A histidine sits in a loop at the start of a helix in the target, an HPr family phosphocarrier protein from Actinomycetes. The binding site takes in that histidine, arginines along its helix, and hydrophobic residues on another helix. The binder is a helical minibinder of 92 residues. All structures and binding effects described here are computed predictions, not measurements.

Target sequence: MSASSELPVVLPVDLHARPAAALVRVVAGFSSTVEISQNGKQANARSVLAVIGLGARAGSTVVVRATGDDAEAALNAVASTLENTE

Starting binder sequence: SERAKREIRNNLRKAIRIILKELGEVDDVDAMVEKILKNVDFDDPDDVMALLEVLIESVKKSKKLAGKRKEILGHLYEAKKILEAAIAAANN

Computed backbone of the complex, before any changes:
């Protein structure tokens, strides 16, 4: 897999509607498939409902995976978005 | 108002249920709907508005939801209308 990357991210806040919406908007700017996973559950980062449905809490770790031509850029943008969410 | 929040929540519940059923990605739709709603801060209009706007955009673009699009958007726009009225009343 020449264009697949992943990154663990520690959430500063619960992954509720506002940070999930921000994430979906960021991912929309990339061509890569982005997946967020925690506790054996996965969410497509283009689906705000799937992201909220993870129920991920502040202080916990999620794993972000990106696959595609711009995977590294997508990962960095998603990680930045999650880390700067209030 | 508590009545406005209740009506917004009910409209979101209806829209989300239809979305999840049409997408077919979840085993227990009702359980997932309630889990999603628990992670929305209905006391924060910005949290609710952010969700509504992203859902409206997504539903408009989705080919898979085309057969139910009007019904879903009907619920989402009703929730948005109630939220906007509640915000306007608070700014009075």
């Amino acid at each position: 897999m020449s264009a697949s990357s992943e990154l663990p991210v520690v959430l500063p806040v619960d992954l509720h509607a506002r940070p999930a919406a921000a994430l979906v908007r960021v991912v929309a700017g990339f061509s890569s498939t982005v997946e967020i996973s925690q506790n054996g559950k996965q969410a497509n980062a283009r689906s705000v409902l799937a992201v909220i449905g993870l129920g991920a809490r502040a202080g916990s770790t999620v794993v972000v995976r990106a696959t595609g031509d711009d995977a590294e850029a997508a990962l960095n943008a998603v990680a930045s978005t999650l880390e700067n969410t209030e | 108002s508590e009545r406005a929040k209740r009506e917004i929540r009910n409209n979101l519940r209806k829209a989300i249920r239809i979305i999840l059923k049409e997408l077919g990605e979840v085993d227990d739709v009702d359980a997932m709907v309630e889990k999603i709603l628990k992670n929305v801060d209905f006391d924060d209009p910005d949290d609710v508005m952010a969700l509504l706007e992203v859902l409206i955009e997504s539903v408009k673009k989705s080919k898979k939801l085309a057969g139910k699009r009007k019904e879903i958007l009907g619920h989402l726009y009703e929730a948005k209308k109630i939220l906007e009225a509640a915000i306007a009343a608070a700014n009075n």

Each design makes one replacement in the current lead, the best binder so far, and is compared with it.

## Design 1: L55Y

Q: Binder Leu55, in helix 3, packs against target Val48 and Leu49. Does L55Y reduce the binder's predicted affinity?

A: Yes, predicted affinity falls sharply, and the binder can no longer be placed reliably on the target. A rigid aromatic ring may be too bulky for this spot. Leucine stays.

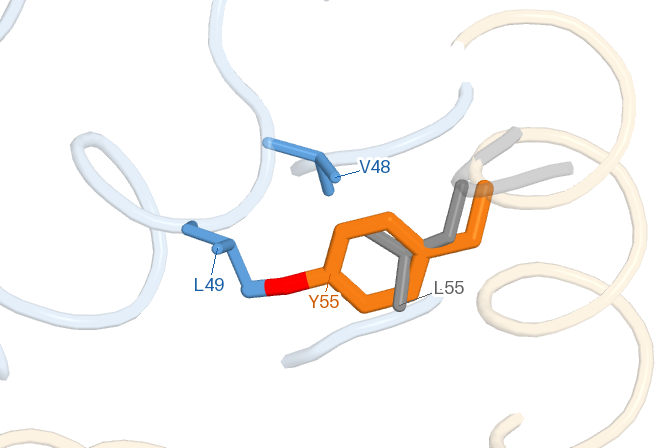
L55Y, with the old side chain in gray, the new one in orange, and target Val48 and Leu49 in blue. In every panel, a dashed line is a polar contact in that particular model; the text goes by what most predictions agree on, which may be fewer bonds.

## Design 2: L55A

Q: What's the likely effect of L55A, which shortens the same binder leucine lying against target Val48 and Leu49?

A: Likely no real change in predicted binding. Alanine makes no lasting target contact, which suggests that the leucine's contacts add little. The current lead is unchanged.

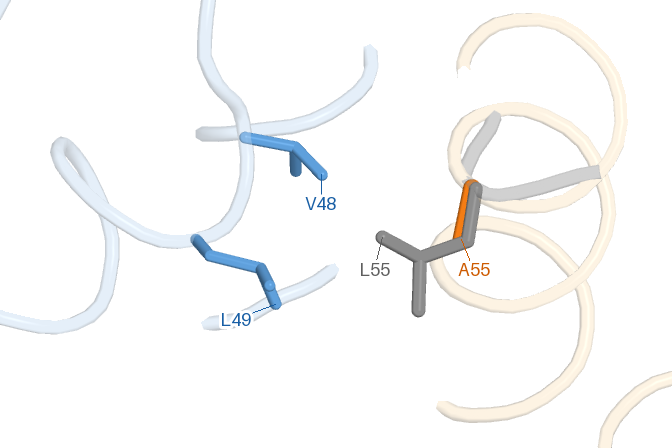
L55A beside target Val48 and Leu49.

## Design 3: I36T

Q: Binder Ile36, in helix 2, rests on target Leu49 and Ile52. Is I36T a gain or a loss for modelled binding?

A: Seemingly a loss. Threonine still reaches Ile52 but not Leu49, and a smaller, more polar side chain probably covers this hydrophobic patch less well. Isoleucine stays.

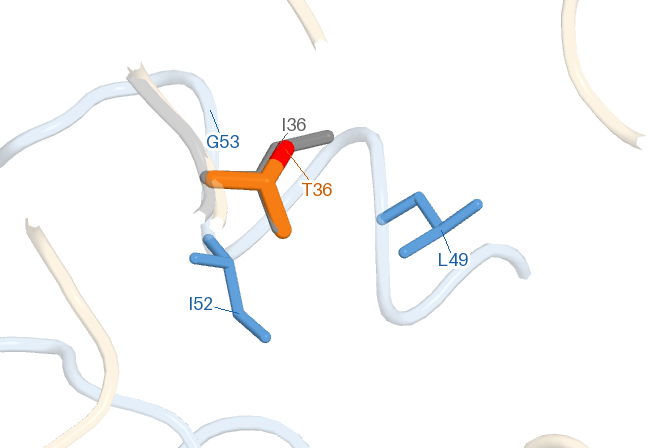
I36T with target Leu49, Ile52 and Gly53.

## Design 4: E84K

Q: Binder Glu84, in helix 4, has no stable contact with the target. Weaker or stronger in prediction: the binder with E84K?

A: Neither. Lysine makes no stable contact either, so the charge reversal is probably too remote to matter. It is not kept.

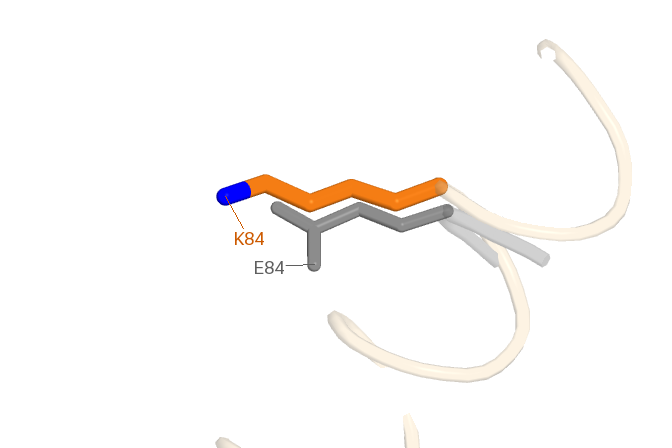
E84K, with no target residue close enough to draw.

## Design 5: K5P

Q: Binder Lys5, early in helix 1, lies away from the interface. Would K5P leave the binder binding any differently from the current lead?

A: Yes, it is predicted to bind more strongly, and this design becomes the current lead. Proline has no regular target contact, but binder Leu51 now packs against target Ala17. Proline restricts the backbone and might subtly shift how the binder sits, though the contacts do not establish a cause.

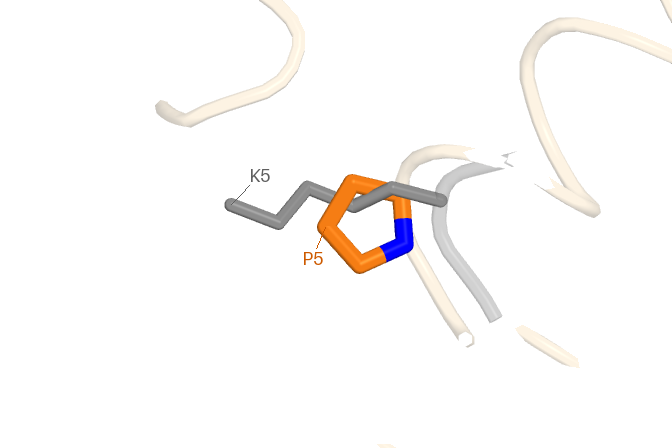
K5P, with no target residue near enough to show.

## Design 6: D47F

Q: Binder Asp47, in helix 3, lies against target His16 and Ala17, and hydrogen-bonds to His16 and the backbone of target Arg18. Does D47F reduce computed affinity?

A: Yes, computed affinity drops steeply, and no trustworthy bound arrangement emerges. Phenylalanine cannot make those hydrogen bonds, and its ring probably suits this polar spot poorly. Aspartate stays.

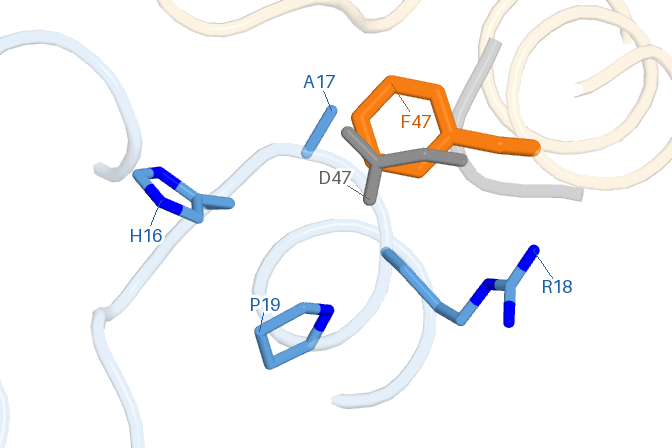
D47F with target His16, Ala17, Arg18 and Pro19.

## Design 7: D47I

Q: What's the likely effect of D47I, which puts a branched hydrophobic residue in place of the aspartate bonded to target His16 and Arg18?

A: Likely a large loss in predicted binding. Isoleucine touches target Ala17 and Arg18 without either hydrogen bond. Binder Asn39 gains contact with His16, but binder Lys35, Ala50 and Leu51 each lose some packing. Hydrophobic contact apparently cannot stand in for the polar bonds, and aspartate stays.

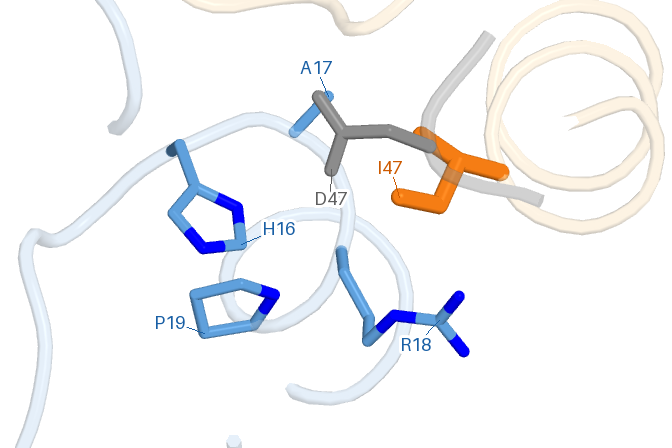
D47I with target His16, Ala17, Arg18 and Pro19.

## Design 8: D46G

Q: Binder Asp46, in helix 3, only grazes target Arg18. Is D46G a gain or a loss for predicted binding?

A: Seemingly neither; a wash. Glycine also just brushes Arg18, suggesting that this acid contributes little despite the nearby positive charge. The current lead stands.

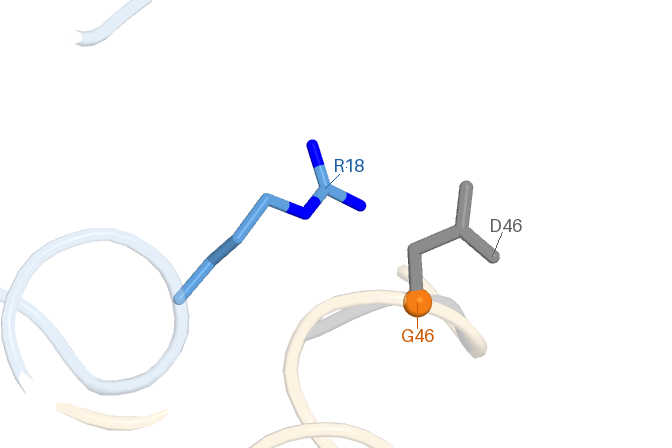
D46G near target Arg18.

## Design 9: V40F

Q: Binder Val40, in the loop between helices 2 and 3, sits against target Ala17. Weaker or stronger: the binder with V40F?

A: Much weaker, by prediction. Phenylalanine still touches Ala17, but neighboring binder Asn39 loses its backbone-to-backbone hydrogen bond with that residue. The ring may push the loop out of position. Valine stays.

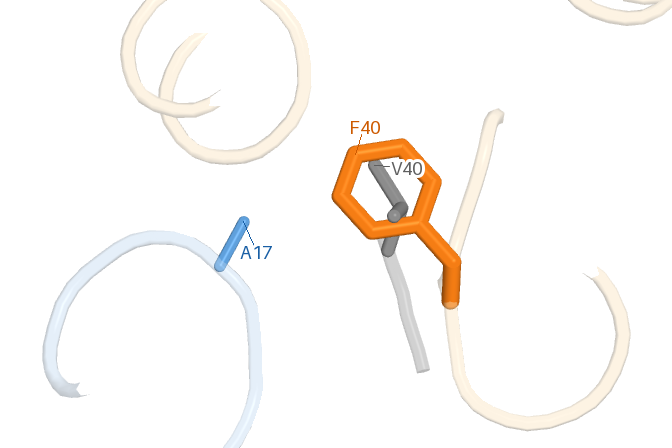
V40F beside target Ala17.

## Design 10: L55R

Q: L55R brings a positive charge to where binder Leu55 meets target Val48 and Leu49. Would this design bind any differently from the current lead?

A: Yes, it is expected to bind more weakly. Arginine keeps both contacts, and binder Asp47 gains a hydrogen bond to the backbone of target Ala17. However, binder Asn39 and Leu51 lose their respective bond and packing with Ala17, and binder Glu57 loses its salt bridge to target Arg25. Fitting a long, charged side chain against a hydrophobic surface probably disturbs the interface. Leucine stays.

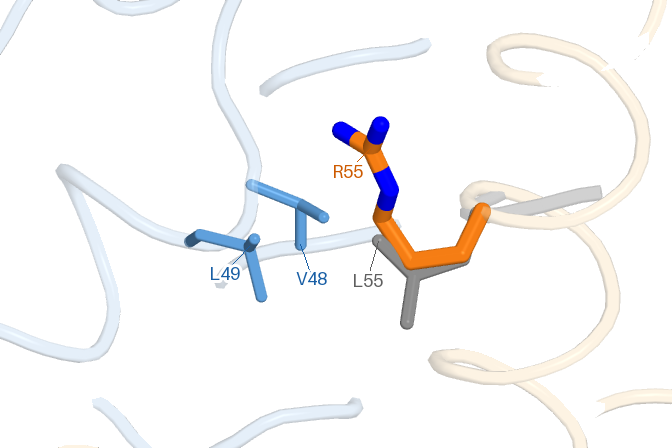
L55R beside target Val48 and Leu49.

## Design 11: E57P

Q: Binder Glu57, in helix 3, forms a salt bridge with target Arg25. Does E57P reduce predicted affinity?

A: No, predicted affinity increases, and the current lead now carries K5P and E57P. Proline has no lasting target contact, but binder Glu53, a turn earlier, takes over the salt bridge. Binder Leu51 loses contact with target Ala17, as does binder Leu55 with target Val48. Proline usually disrupts a helix, yet here it may adjust the shape in a way that favors the new pairing.

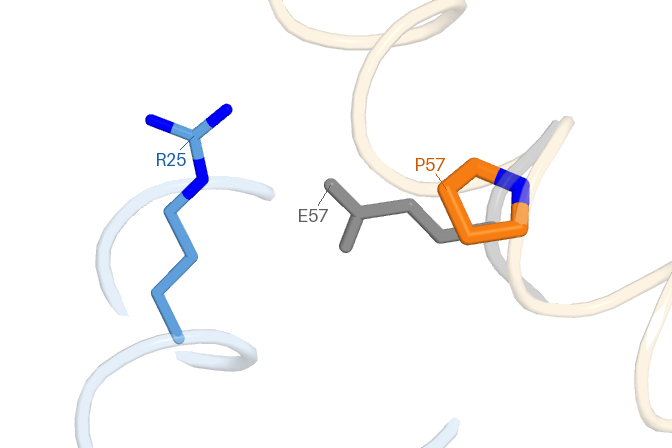
E57P near target Arg25.

## Design 12: L55F

Q: Binder Leu55 now packs against only Leu49 of the target. What's the likely effect of L55F?

A: Likely a large loss in modelled binding. Phenylalanine keeps that contact, while binder Asn39 gains packing with target Ile52 and binder Leu51 with target Ala17. These contacts do not explain the loss, although the tyrosine result also suggests that rings fit poorly here. Leucine stays.

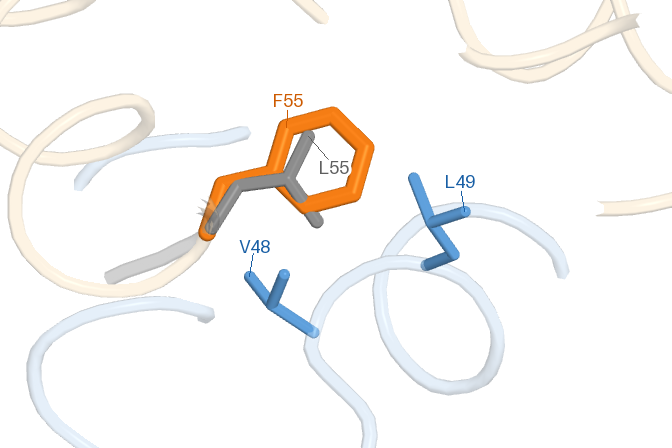
L55F beside target Val48 and Leu49.

## Design 13: V40A

Q: V40A trims the binder's loop valine, which rests on target Ala17. Is it a gain or a loss for computed binding?

A: Seemingly a loss. Alanine touches target Ile52 and takes over the backbone bond to Ala17 from binder Asn39, which now engages Ile52. Packing against target His16 passes from binder Asp47 to binder Asp41, and binder Lys35 loses its packing with target Gly53. Since both a larger and a smaller residue alter the loop's bonding, valine's size may help position it. Valine stays.

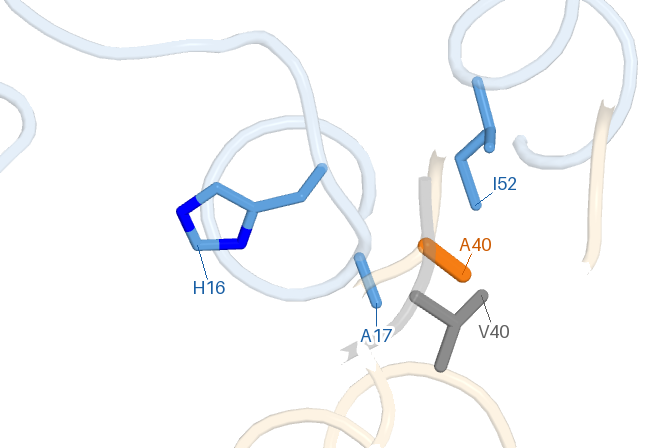
V40A with target His16, Ala17 and Ile52.

## Design 14: I16W

Q: Binder Ile16, in helix 1, leans on target Leu49. Weaker or stronger: the binder with I16W?

A: Weaker, as modelled. Tryptophan still meets Leu49, and binder Leu55 regains target Val48, so the contacts offer no clear explanation. The large ring may crowd the binder's helices. Isoleucine stays.

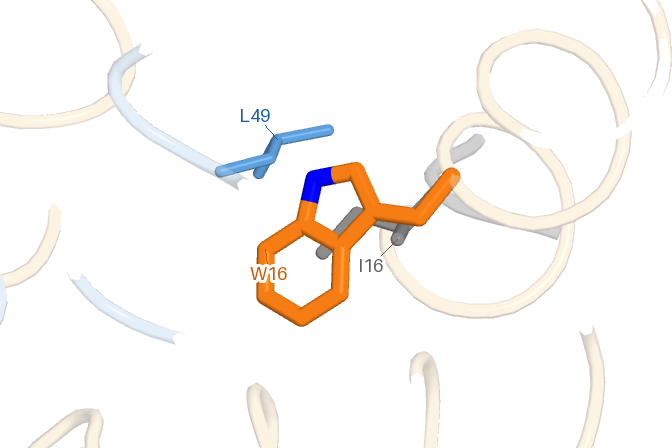
I16W beside target Leu49.

## Design 15: D46G

Q: Binder Asp46 still only skims target Arg18. With E57P now present, would D46G leave the binder binding any differently from the current lead?

A: No, predicted binding is essentially the same. Glycine's contact with Arg18 is just as marginal, again suggesting a peripheral position. The replacement is not kept.

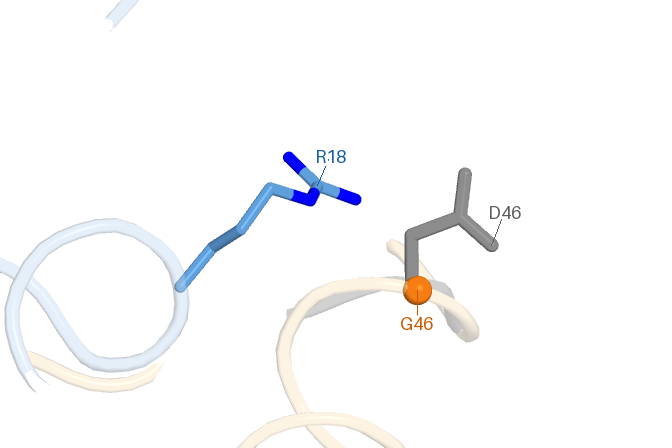
D46G near target Arg18.

## Design 16: I19T

Q: Binder Ile19, in helix 1, contacts target Leu49. Does I19T reduce expected affinity?

A: No, expected affinity seems steady. Threonine keeps the contact, and binder Leu55 regains target Val48. The same exchange at binder position 36 loses Leu49, which may explain why the two outcomes differ. The current lead stands.

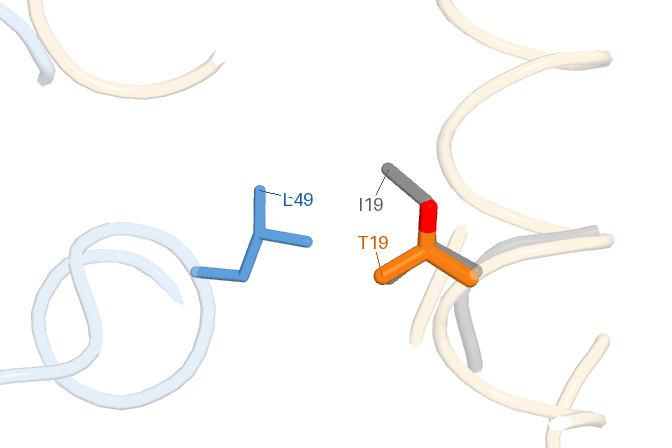
I19T beside target Leu49.

## Design 17: E53T

Q: Binder Glu53, in helix 3, holds the salt bridge to target Arg25. What's the likely effect of E53T?

A: Likely no real change in computed binding. Threonine hardly reaches Arg25, so the bridge appears dispensable, perhaps because water competes for these charges. That casts doubt on the bridge as the reason for the predicted gain from E57P. Glutamate stays.

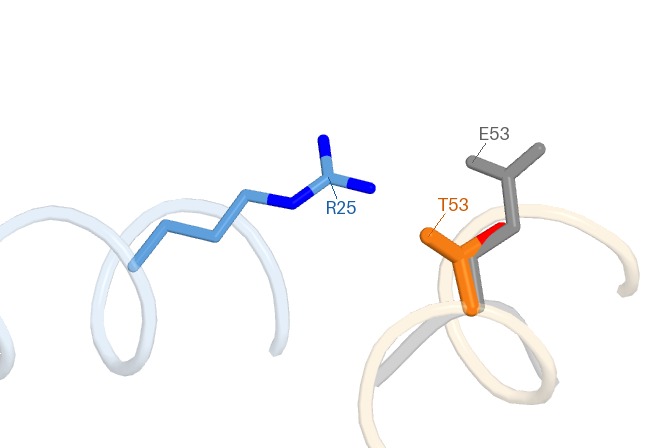
E53T near target Arg25.

## Design 18: D47E

Q: Binder Asp47 touches target His16 and Ala17 and hydrogen-bonds to His16 and the target's Arg18 backbone. Is lengthening it with D47E a gain or a loss for predicted binding?

A: Seemingly neither. Glutamate keeps the His16 bond and packs against Ala17 and Arg18, without the backbone bond. Binder Asn39 gains contact with target His16 and Ile52, while binder Ala50 loses Arg18. An acidic group that reaches the histidine seems to be what counts. Aspartate stays.

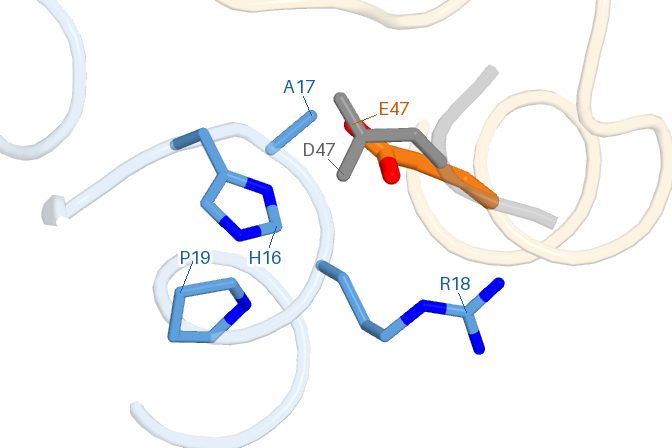
D47E with target His16, Ala17, Arg18 and Pro19.

## Design 19: D47Y

Q: Tyrosine offers a ring and a hydroxyl where binder Asp47 bonds to target His16 and Arg18. Weaker or stronger: the binder with D47Y?

A: Far weaker, according to the prediction. Tyrosine lies against both residues but hydrogen-bonds to neither, and binder Ala50 loses contact with Arg18. Its hydroxyl apparently cannot substitute for a carboxylate. The current lead stands.

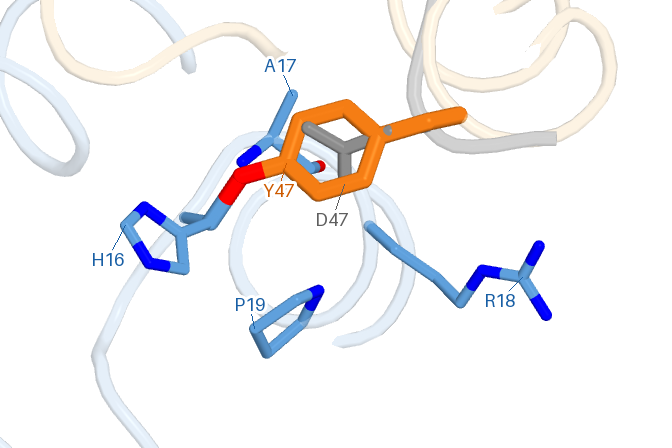
D47Y with target His16, Ala17, Arg18 and Pro19.

## What this target wants from a binder

The best design carries K5P and E57P. It is predicted to bind far better than the starting binder, with a confidently modelled interface.

Final binder sequence: SERAPREIRNNLRKAIRIILKELGEVDDVDAMVEKILKNVDFDDPDDVMALLEVLIPSVKKSKKLAGKRKEILGHLYEAKKILEAAIAAANN

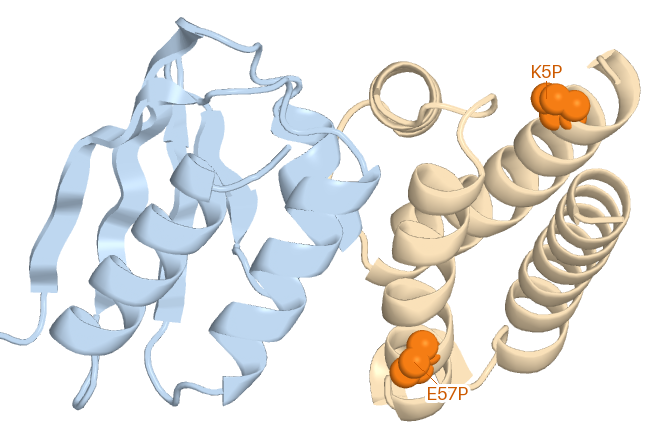
The final complex, with the target in pale blue, the binder in pale orange, and the K5P and E57P side chains as orange spheres.

The predictions favor an acid at binder position 47, either aspartate or glutamate, hydrogen-bonded to target His16. It sits by the start of a target helix, where backbone amides generally welcome negative charge. Nearby, they favor valine at binder position 40, with the backbone of binder Asn39 bonded to target Ala17.

The target's hydrophobic Val48, Leu49 and Ile52 are covered by aliphatic side chains. Isoleucine is favored at binder positions 16 and 36, while position 19 tolerates threonine and position 55 alanine. Binder Leu51 and Val54 add to this packing, binder Lys35 bonds to the target backbone, and binder Asp44 and Ala50 meet target Arg18, but no design tests these five.

Binder positions 46, 53 and 84 appear permissive. The favored prolines at 5 and 57 presumably act indirectly, so their benefit may not transfer to another scaffold. On the binder, the predictions argue against losing the acid at 47, aromatic rings at 16, 40, 47 or 55, arginine at 55, and shrinking the side chain at 36 or 40.